Residue by residue at a nanobody interface on a predicted membrane protein from Suttonella ornithocola

The target surface that the binder covers is largely acidic, with several aromatic rings and one lysine set among the acids. It belongs to a predicted membrane protein from Suttonella ornithocola, and the binder is a nanobody. Structures and outcomes alike are computed: each change is judged by how a structure prediction model rates the interface, and nothing is measured.

Target sequence: MKKMIGFNIALFALGGCAMQHGGTASANQVSEWGLYTYGHEVRVFQPCGSETEWWAEADKEGVSEALEKASMAKAEQVGKPYQAVLAKIRHTLPEKATDGFAESYDAAVTITAVELIEPNGVCRES
Starting nanobody: QVQLVESGGGLVQAGGSLRLSCAASGSDDDFYRMGWYRQAPGKQRELVAAITSSGRINYADSVKGRFTLSRDNAKNTVYLQMNSLKPEDTAVYYCNVLSGGDYWGQGTQVTVSS

Computed backbone of the complex, before any changes:
Amino acid sequence: MKKMIGFNIALFALGGCAMQHGGTASANQVSEWGLYTYGHEVRVFQPCGSETEWWAEADKEGVSEALEKASMAKAEQVGKPYQAVLAKIRHTLPEKATDGFAESYDAAVTITAVELIEPNGVCRES
Amino acid sequence: QVQLVESGGGLVQAGGSLRLSCAASGSDDDFYRMGWYRQAPGKQRELVAAITSSGRINYADSVKGRFTLSRDNAKNTVYLQMNSLKPEDTAVYYCNVLSGGDYWGQGTQVTVSS
């Protein structure tokens, strides 16, 4: 009885229909570690092990708030602006930016989730 | 707090060259981003070239191979060498320095006649 409710919903789990259409969120997105820097006219993500630097903004309110605050807090702690924090983020595929300060970087991405923040962490070698 | 002195603009025939300079002075030392933007009449301001704190240089596709950005750290000066100039390079060129604050030069006119 109880299993049937919950899990046949297994049906329901497969009807994880959320999974069906929810898959849109994962279709063209990457989760990876990198260094994030936030400040006046700066929102930049550098994937670990990469020389590329991307302009990185969230398009939904609140998604990157903790990440932004972590970078700003580190900047206040060290007494210098533009301090990078290690984070694992989910983002869209990089696309060339066509205007604004984003053009100063290799590409632009949209941050869709912030998975982990380690303000004093470092990129792993491998 | 940072003062920018731009120089090197002017009128030149297509195929010619110009060298822009931007000397930064004032408070100190730590810059996050330096470079050049340009704006033609009726168009949005666009990147020409920028160097970030990591030393990586990015160019607009329209100028790659023709323009070279360089920096002299001893003089806090950034240079834009513009070769093989085209009429579409005609614009006001602005130096931009991000160093604790965002600073812009007054702009220098570059005019490329055909």
């Amino acid at each position: 009885m109880k299993k049937m409710i919950g899990f046949n919903i297994a049906l329901f789990a497969l009807g994880g229909c959320a999974m069906q259409h929810g898959g849109t969120a994962s279709a063209n997105q990457v989760s990876e570690w990198g260094l994030y820097t936030y400040g006046h006219e700066v929102r930049v993500f550098q994937p670990c092990g990469s020389e590329t630097e991307w302009w990185a903004e969230a398009d939904k309110e609140g998604v990157s708030e903790a990440l932004e605050k972590a970078s700003m807090a580190k900047a206040e702690q060290v007494g210098k602006p533009y301090q990078a924090v290690l984070a694992k983020i989910r983002h869209t595929l990089p696309e060339k930016a066509t205007d604004g300060f984003a053009e100063s970087y290799d590409a632009a991405v949209t941050i869709t989730a912030v998975e982990l923040i380690e303000p004093n962490g470092v990129c792993r070698e491998s | 707090q940072v003062q920018l002195v731009e120089s090197g603009g002017g009128l030149v025939q297509a195929g010619g060259s110009l060298r822009l300079s931007c000397a930064a002075s004032g408070s100190d030392d730590d810059f996050y981003r330096m470079g050049w933007y340009r704006q033609a009449p009726g168009k949005q301001r666009e990147l020409v070239a920028a160097i970030t704190s990591s030393g990586r240089i990015n160019y607009a596709d329209s100028v790659k191979g023709r323009f070279t950005l360089s920096r002299d750290n001893a003089k806090n000066t950034v240079y834009l060498q513009m070769n093989s100039l085209k009429p579409e390079d005609t614009a006001v060129y602005y130096c931009n320095v991000l160093s604790g604050g965002d600073y812009w030069g007054q702009g220098t006119q570059v005019t490329v006649s055909s």

Numbering is sequential along each chain. In the starting model, the binder's CDR1 lies near the target's Glu41, Val42, Lys80 and Tyr82, its CDR2 near Glu51, Glu53, Ser104, Tyr105 and Asp106, and its CDR3 near Glu41 and Tyr82. Each variant is compared with the running best, which at first is this starting nanobody. Substitutions are carried forward only when the variant is predicted to do better.

1. Problem: Asp30, in the binder's CDR1, forms a salt bridge with the target's Lys80. Which direction does the predicted affinity for the target move with D30L?
Solution: Downward, by a plain margin, so the running best stays as it is. The model gives no reliable pose for this variant, leaving its contacts unknown. A likely reason is that uncharged leucine cannot pair with the lysine.

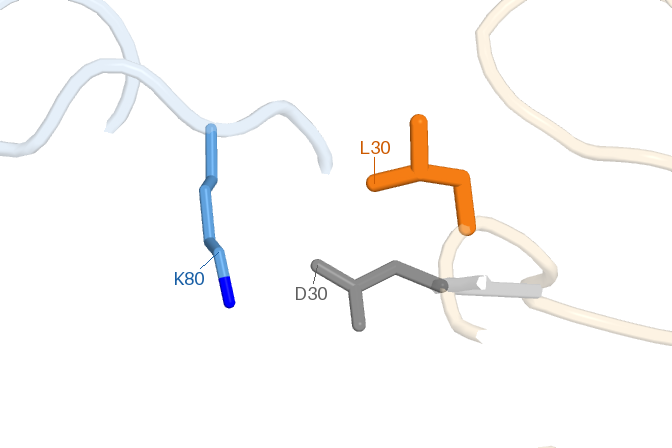
Close-up of D30L laid onto the earlier pose, with target Lys80; old side chain gray, new one orange, target residues blue. Here and below, any dashes link polar atoms that lie close in one sampled model; the text goes by what most predictions agree on, which may be fewer bonds.

2. Problem: In CDR2, Asn58 hydrogen-bonds to the backbone of the target's Ser104 and packs against Ser104 and Tyr105. In CDR3, Asp102 lies against Glu41, like charge beside like. Rate N58D/D102A: predicted to help, hurt, or stay neutral?
Solution: Hurts, plainly, and neither substitution is kept. The new contacts can't be read with confidence. N58D probably adds unwelcome negative charge to an acidic neighborhood, but the two changes are not separated.

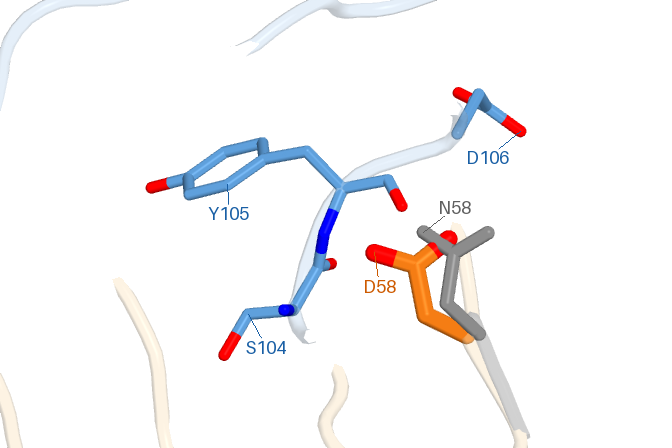
Close-up of N58D laid onto the earlier pose, with target Ser104, Tyr105 and Asp106.

3. Problem: Thr52, in CDR2, hydrogen-bonds to the target's Glu53 and packs on Tyr105. Does T52R leave predicted binding unchanged?
Solution: No, predicted binding goes down, clearly though not drastically, and Thr52 remains. Arginine could in principle pair with Glu53, yet the variant has no dependable pose to show it. Its bulk may be the difficulty.

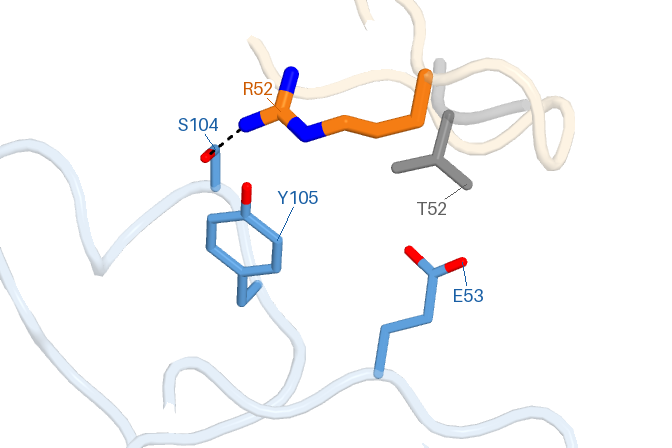
Close-up of T52R, with target Glu53, Ser104 and Tyr105.

4. Problem: Three positions change in A50D/R56N/D102Y. Ala50 only grazes the target's Ser104, Arg56 forms salt bridges with Glu51 and Asp106, and Asp102 sits against Glu41. Is the set tolerated without loss of predicted affinity?
Solution: No, much of the predicted affinity is lost, and the running best is untouched. No trustworthy pose is available. The set trades a positive charge for a neutral one and adds a negative one at position 50, a poor match for acidic residues, though no single change can be blamed.

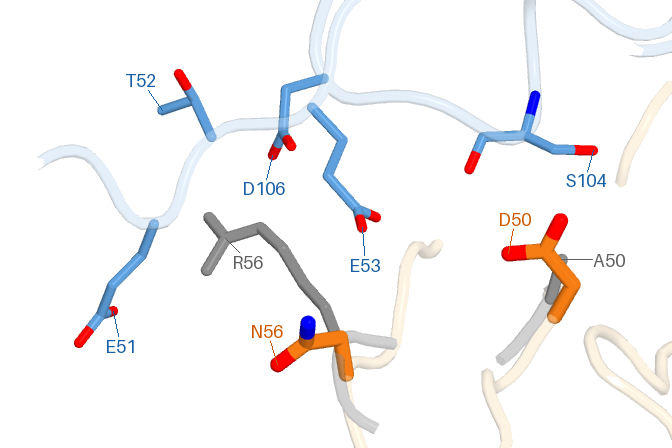
Close-up of A50D and R56N laid onto the earlier pose, with target Glu51, Thr52, Glu53, Ser104 and Asp106.

5. Problem: Asp30 pairs with the target's Lys80, while Ser54 in CDR2 hydrogen-bonds to Glu53. Which way does predicted affinity go with D30F/S54A?
Solution: Downward, plainly, so both original residues stay. The model is unsure where this variant sits. Neither new side chain can replace the polar contact it removes, which may explain the drop, but the shares are unknown.

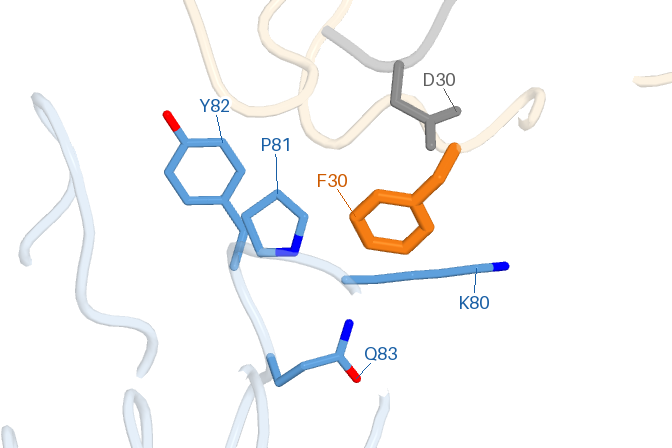
Close-up of D30F, with target Lys80, Pro81, Tyr82 and Gln83.

6. Problem: S54K/R56A in effect moves a positive charge within CDR2. Ser54 hydrogen-bonds to the target's Glu53, and Arg56 bridges to Glu51 and Asp106. Is the pair predicted to help, hurt, or make no difference?
Solution: Hurts, by a plain margin, and is set aside. With no clear pose, it is unknown whether Lys54 reaches an acid. The likely cost is Arg56's charge, which alanine cannot supply.

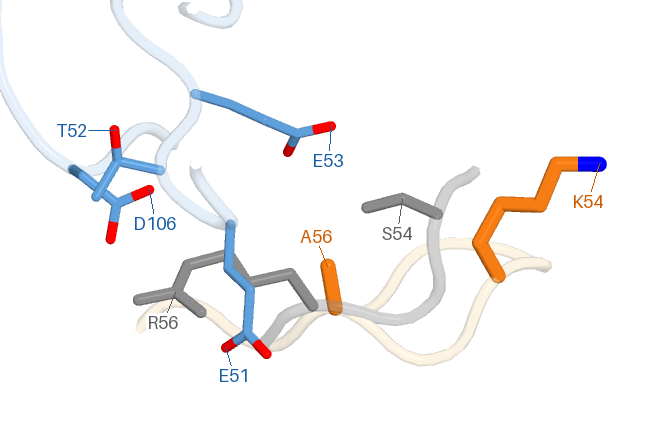
Close-up of S54K and R56A laid onto the earlier pose, with target Glu51, Thr52, Glu53 and Asp106.

7. Problem: T52I/N96G/D102T touches two loops. Thr52 contacts the target's Glu53 and Tyr105, Asn96 in CDR3 grazes Phe101, and Asp102 lies against Glu41. Does the combination leave predicted binding unchanged?
Solution: No, it goes down, plainly, and the running best holds. The contacts can't be resolved. Isoleucine gives up the threonine's hydrogen bond, a possible cost, but the three changes are tested only together.

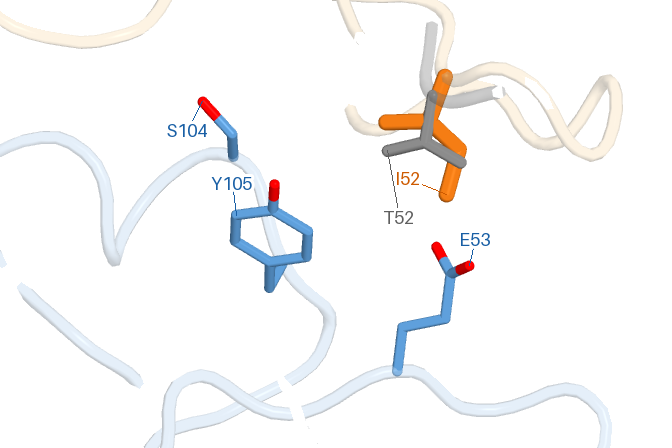
Close-up of T52I laid onto the earlier pose, with target Glu53, Ser104 and Tyr105.

8. Problem: Thr52 and Ser54 both hydrogen-bond to the target's Glu53, and Thr52 also packs on Tyr105. Is T52I/S54Y tolerated without loss of predicted affinity?
Solution: No, the predicted loss is large, and neither substitution goes forward. The pose is too uncertain to list contacts. A tyrosine in place of a small serine may simply be too big, though T52I could contribute.

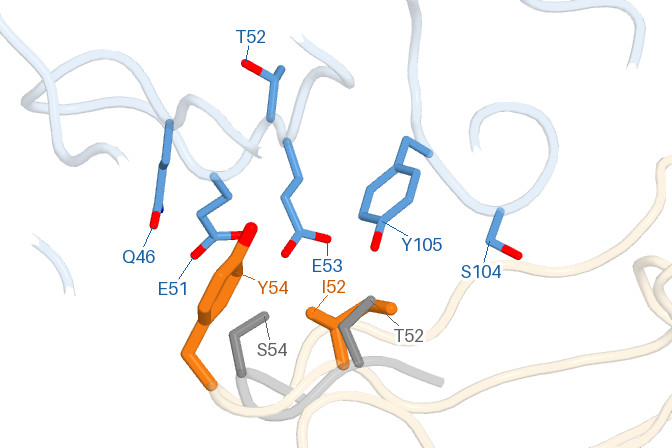
Close-up of T52I and S54Y, with target Gln46, Glu51, Thr52, Glu53, Ser104 and Tyr105.

9. Problem: Asp30 holds its salt bridge with the target's Lys80, and Gly100 in CDR3 brushes Pro81 and Tyr82. In which direction does D30R/G100D shift predicted affinity?
Solution: Downward, and by a lot, so the running best is unchanged. No firm placement is predicted. Arginine would set positive charge against Lys80, a plausible cause, while the effect of G100D is not isolated.

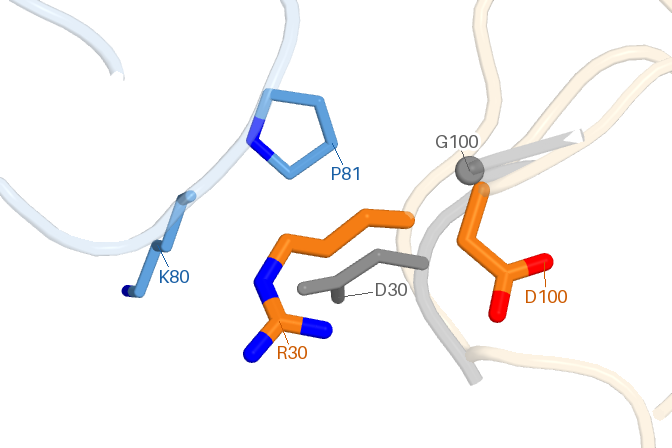
Close-up of D30R and G100D, with target Lys80 and Pro81.

10. Problem: Arg33, in CDR1, hydrogen-bonds to the backbone of the target's Glu41 and to Tyr105, and packs on Phe101. Arg56 bridges to Glu51 and Asp106. Rate R33I/R56L on predicted binding: helpful, harmful, or neutral?
Solution: Harmful, strongly, and both arginines stay. The model offers no settled pose. Two greasy side chains replace two positive charges on an acidic surface, which probably accounts for much of the fall.

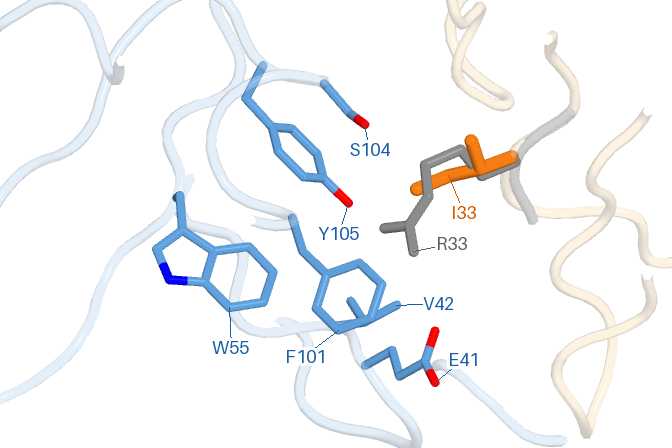
Close-up of R33I, with target Glu41, Val42, Trp55, Phe101, Ser104 and Tyr105.

11. Problem: R33Y/T52R/R56K alters three contact residues: Arg33 at the target's Glu41, Phe101 and Tyr105, Thr52 at Glu53 and Tyr105, and Arg56 at Glu51 and Asp106. Is predicted binding unchanged?
Solution: No, it goes down, plainly, and nothing is carried forward. New contacts can't be assigned. R56K keeps its charge, so the trouble may lie more with the other two, but that is a guess.

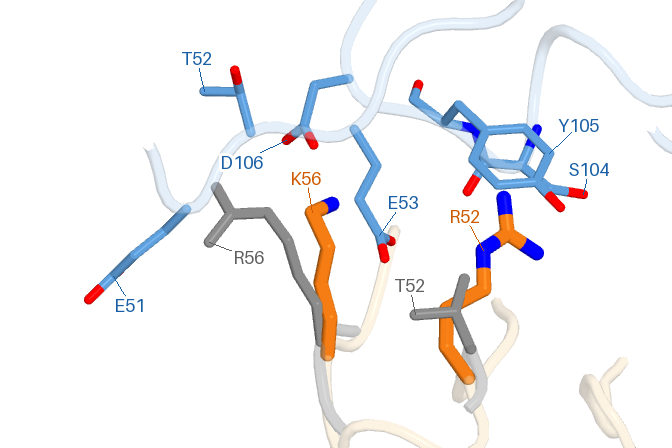
Close-up of T52R and R56K laid onto the earlier pose, with target Glu51, Thr52, Glu53, Ser104, Tyr105 and Asp106.

12. Problem: Leu98, in CDR3, packs on the target's Tyr82. Is L98I tolerated without loss of predicted affinity?
Solution: Yes, and predicted affinity even improves, plainly, so Ile98 joins the running best. Ile98 still packs on Tyr82. Nearby, Asn96 and Asp102 now pack on Phe101, and the backbone of Gly100 hydrogen-bonds to Tyr82. The same-sized but differently branched side chain may let the loop settle better.

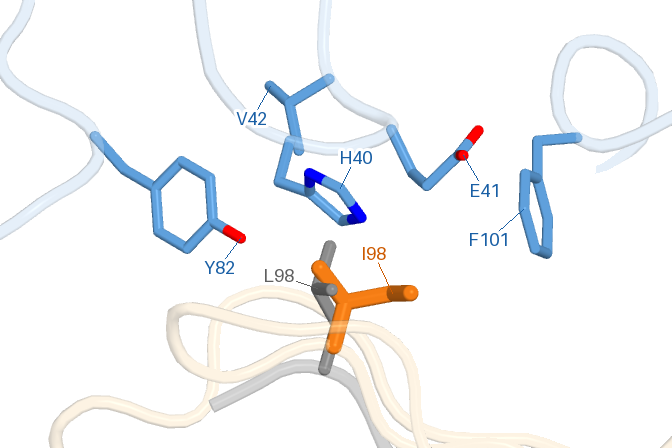
Close-up of L98I, with target His40, Glu41, Val42, Tyr82 and Phe101.

13. Problem: In the running best, the backbone of Gly100 hydrogen-bonds to the target's Tyr82. Which direction does predicted affinity move with G100S alone?
Solution: Downward, plainly, and Gly100 stays for now. Ser100 packs on Pro81 instead, while the bond to Tyr82 and Asp102's packing on Phe101 disappear. Losing those contacts is a likely cause.

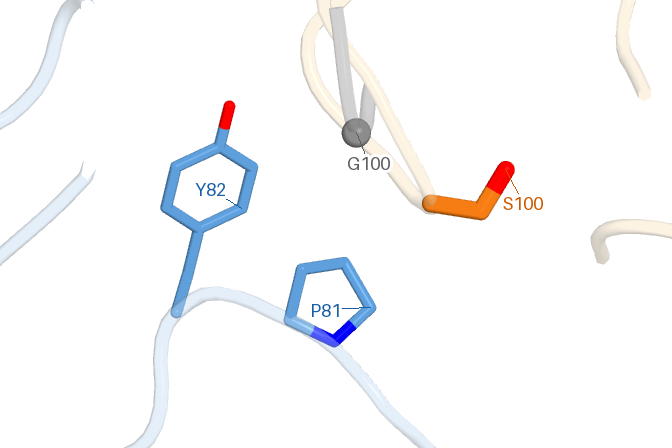
Close-up of G100S, with target Pro81 and Tyr82.

14. Problem: Y32K/T52I/G100S changes all three CDRs. Tyr32 packs on the target's Thr37, Val42 and Tyr82, Thr52 contacts Glu53 and Tyr105, and the backbone of Gly100 bonds to Tyr82. Is the set predicted to help, hurt, or be neutral?
Solution: Helps, plainly, and all three are carried forward. Lys32 keeps only Tyr82, and Ser100 just grazes Pro81. Ile52 packs on Glu53 and Tyr105, Ser53 gains hydrogen bonds to Glu53, and Ile98 reaches Val42, while Ser54 loses its bond to Glu53. Greasy Ile52 against Tyr105 may help, but the contacts don't show which change matters.

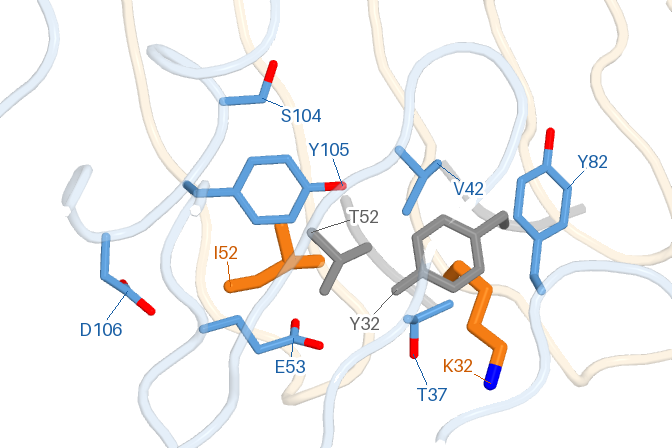
Close-up of Y32K and T52I, with target Thr37, Val42, Glu53, Tyr82, Ser104, Tyr105 and Asp106.

15. Problem: Ser53, in CDR2, hydrogen-bonds to the target's Glu53 through both side chain and backbone. Asp102 packs on His40 with its charge close to Glu41. Does S53K/D102N leave predicted binding unchanged?
Solution: No, it goes up, and by a large margin, so both become part of the running best. Lys53 forms a salt bridge with Glu53 and a hydrogen bond to Gln46. Asn102 hydrogen-bonds to Glu41, and the binder's Arg45 now bridges to Glu41 as well. Better charge matching fits both changes, though their shares are unknown.

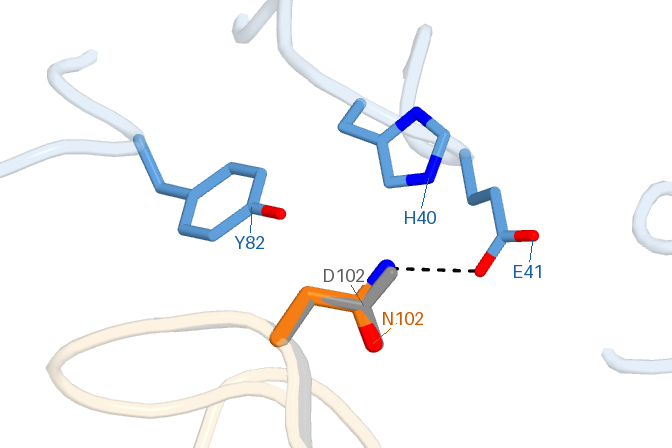
Close-up of D102N, with target His40, Glu41 and Tyr82.

16. Problem: Ile52 packs on the target's Tyr105, and Asn58 hydrogen-bonds to the backbone of Ser104. Is I52Y/N58L tolerated without loss of predicted affinity?
Solution: No, the predicted loss is severe, and the running best stands. The variant lacks a dependable pose. Leucine cannot make asparagine's side-chain hydrogen bond, a probable cost, but I52Y may matter equally.

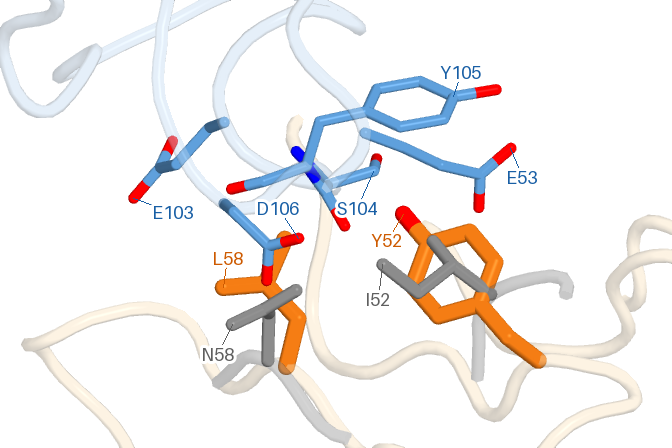
Close-up of I52Y and N58L laid onto the earlier pose, with target Glu53, Glu103, Ser104, Tyr105 and Asp106.

17. Problem: Ala50, at the start of CDR2, packs on the target's Ser104. Which way does A50T push predicted affinity?
Solution: Downward, plainly, so alanine stays. Thr50 does gain a hydrogen bond to Ser104, but Lys53 loses its salt bridge with Glu53 and its bond to Gln46, and Leu47 no longer packs on Ser104. The slightly larger side chain may disturb its neighbors.

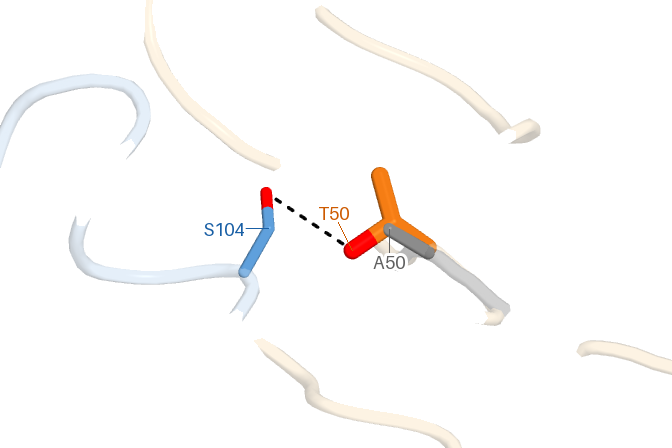
Close-up of A50T, with target Ser104.

18. Problem: Ser54 now only skims the target's Glu51 and Glu53. Rate S54W: does it help, hurt, or leave predicted binding alone?
Solution: Hurts, heavily, and is not kept. Its pose is unclear. Tryptophan is far larger than serine and probably does not fit here.

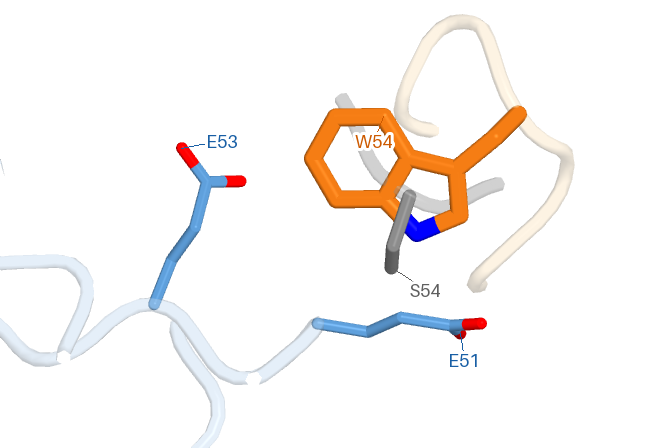
Close-up of S54W laid onto the earlier pose, with target Glu51 and Glu53.

19. Problem: Ile52 packs on the target's Tyr105. Does I52P leave predicted binding unchanged?
Solution: No, it drops sharply, and Ile52 remains. No credible set of contacts emerges. Proline restricts the backbone, which may upset CDR2.

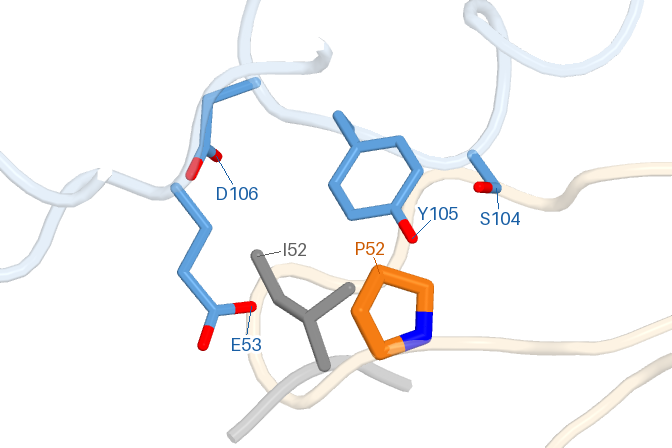
Close-up of I52P, with target Glu53, Ser104, Tyr105 and Asp106.

The best design overall is the variant from paragraph 15, which carries Y32K/T52I/S53K/L98I/G100S/D102N and is predicted to be far better than the starting nanobody.

Final nanobody: QVQLVESGGGLVQAGGSLRLSCAASGSDDDFKRMGWYRQAPGKQRELVAAIIKSGRINYADSVKGRFTLSRDNAKNTVYLQMNSLKPEDTAVYYCNVISSGNYWGQGTQVTVSS

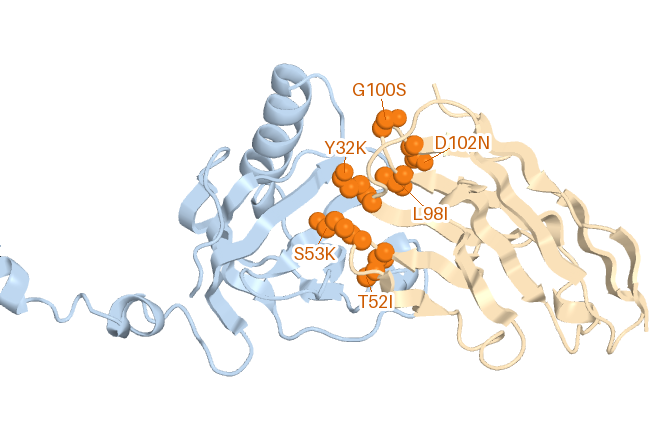
The whole final complex, target pale blue and binder pale orange, with side chains that differ from the start as orange spheres.

What does this target want from a binder? The predictions favor positive charge facing its acids. Arg56 bridges to Asp106, Lys53 to Glu53 and Arg45 to Glu41, while Arg33 contacts Glu41, Phe101 and Tyr105. Every variant altering Arg33 or Arg56 is predicted to be worse, though always with other changes alongside.

At position 102, a neutral asparagine that can bond to Glu41 looks better than aspartate, but it arrived together with S53K, and alanine, tyrosine and threonine appeared only in losing combinations.

Small greasy side chains suit two places: Ile98 against Val42 and Tyr82, and Ile52 against Tyr105. The case for Ile52 is less certain, because T52I also appeared in two losing combinations. Arginine and proline each fared worse there alone.

Near Ser104, the predictions favor keeping Ala50 small and Asn58 able to hydrogen-bond. Position 54 is best left as a small serine, since tryptophan alone was costly. Asp30 is best kept too, as D30L alone was worse, although its salt bridge with Lys80 is not among the final design's predicted contacts. Ser100 is a reminder that context matters: alone it was predicted to hurt, yet it belongs to the best design.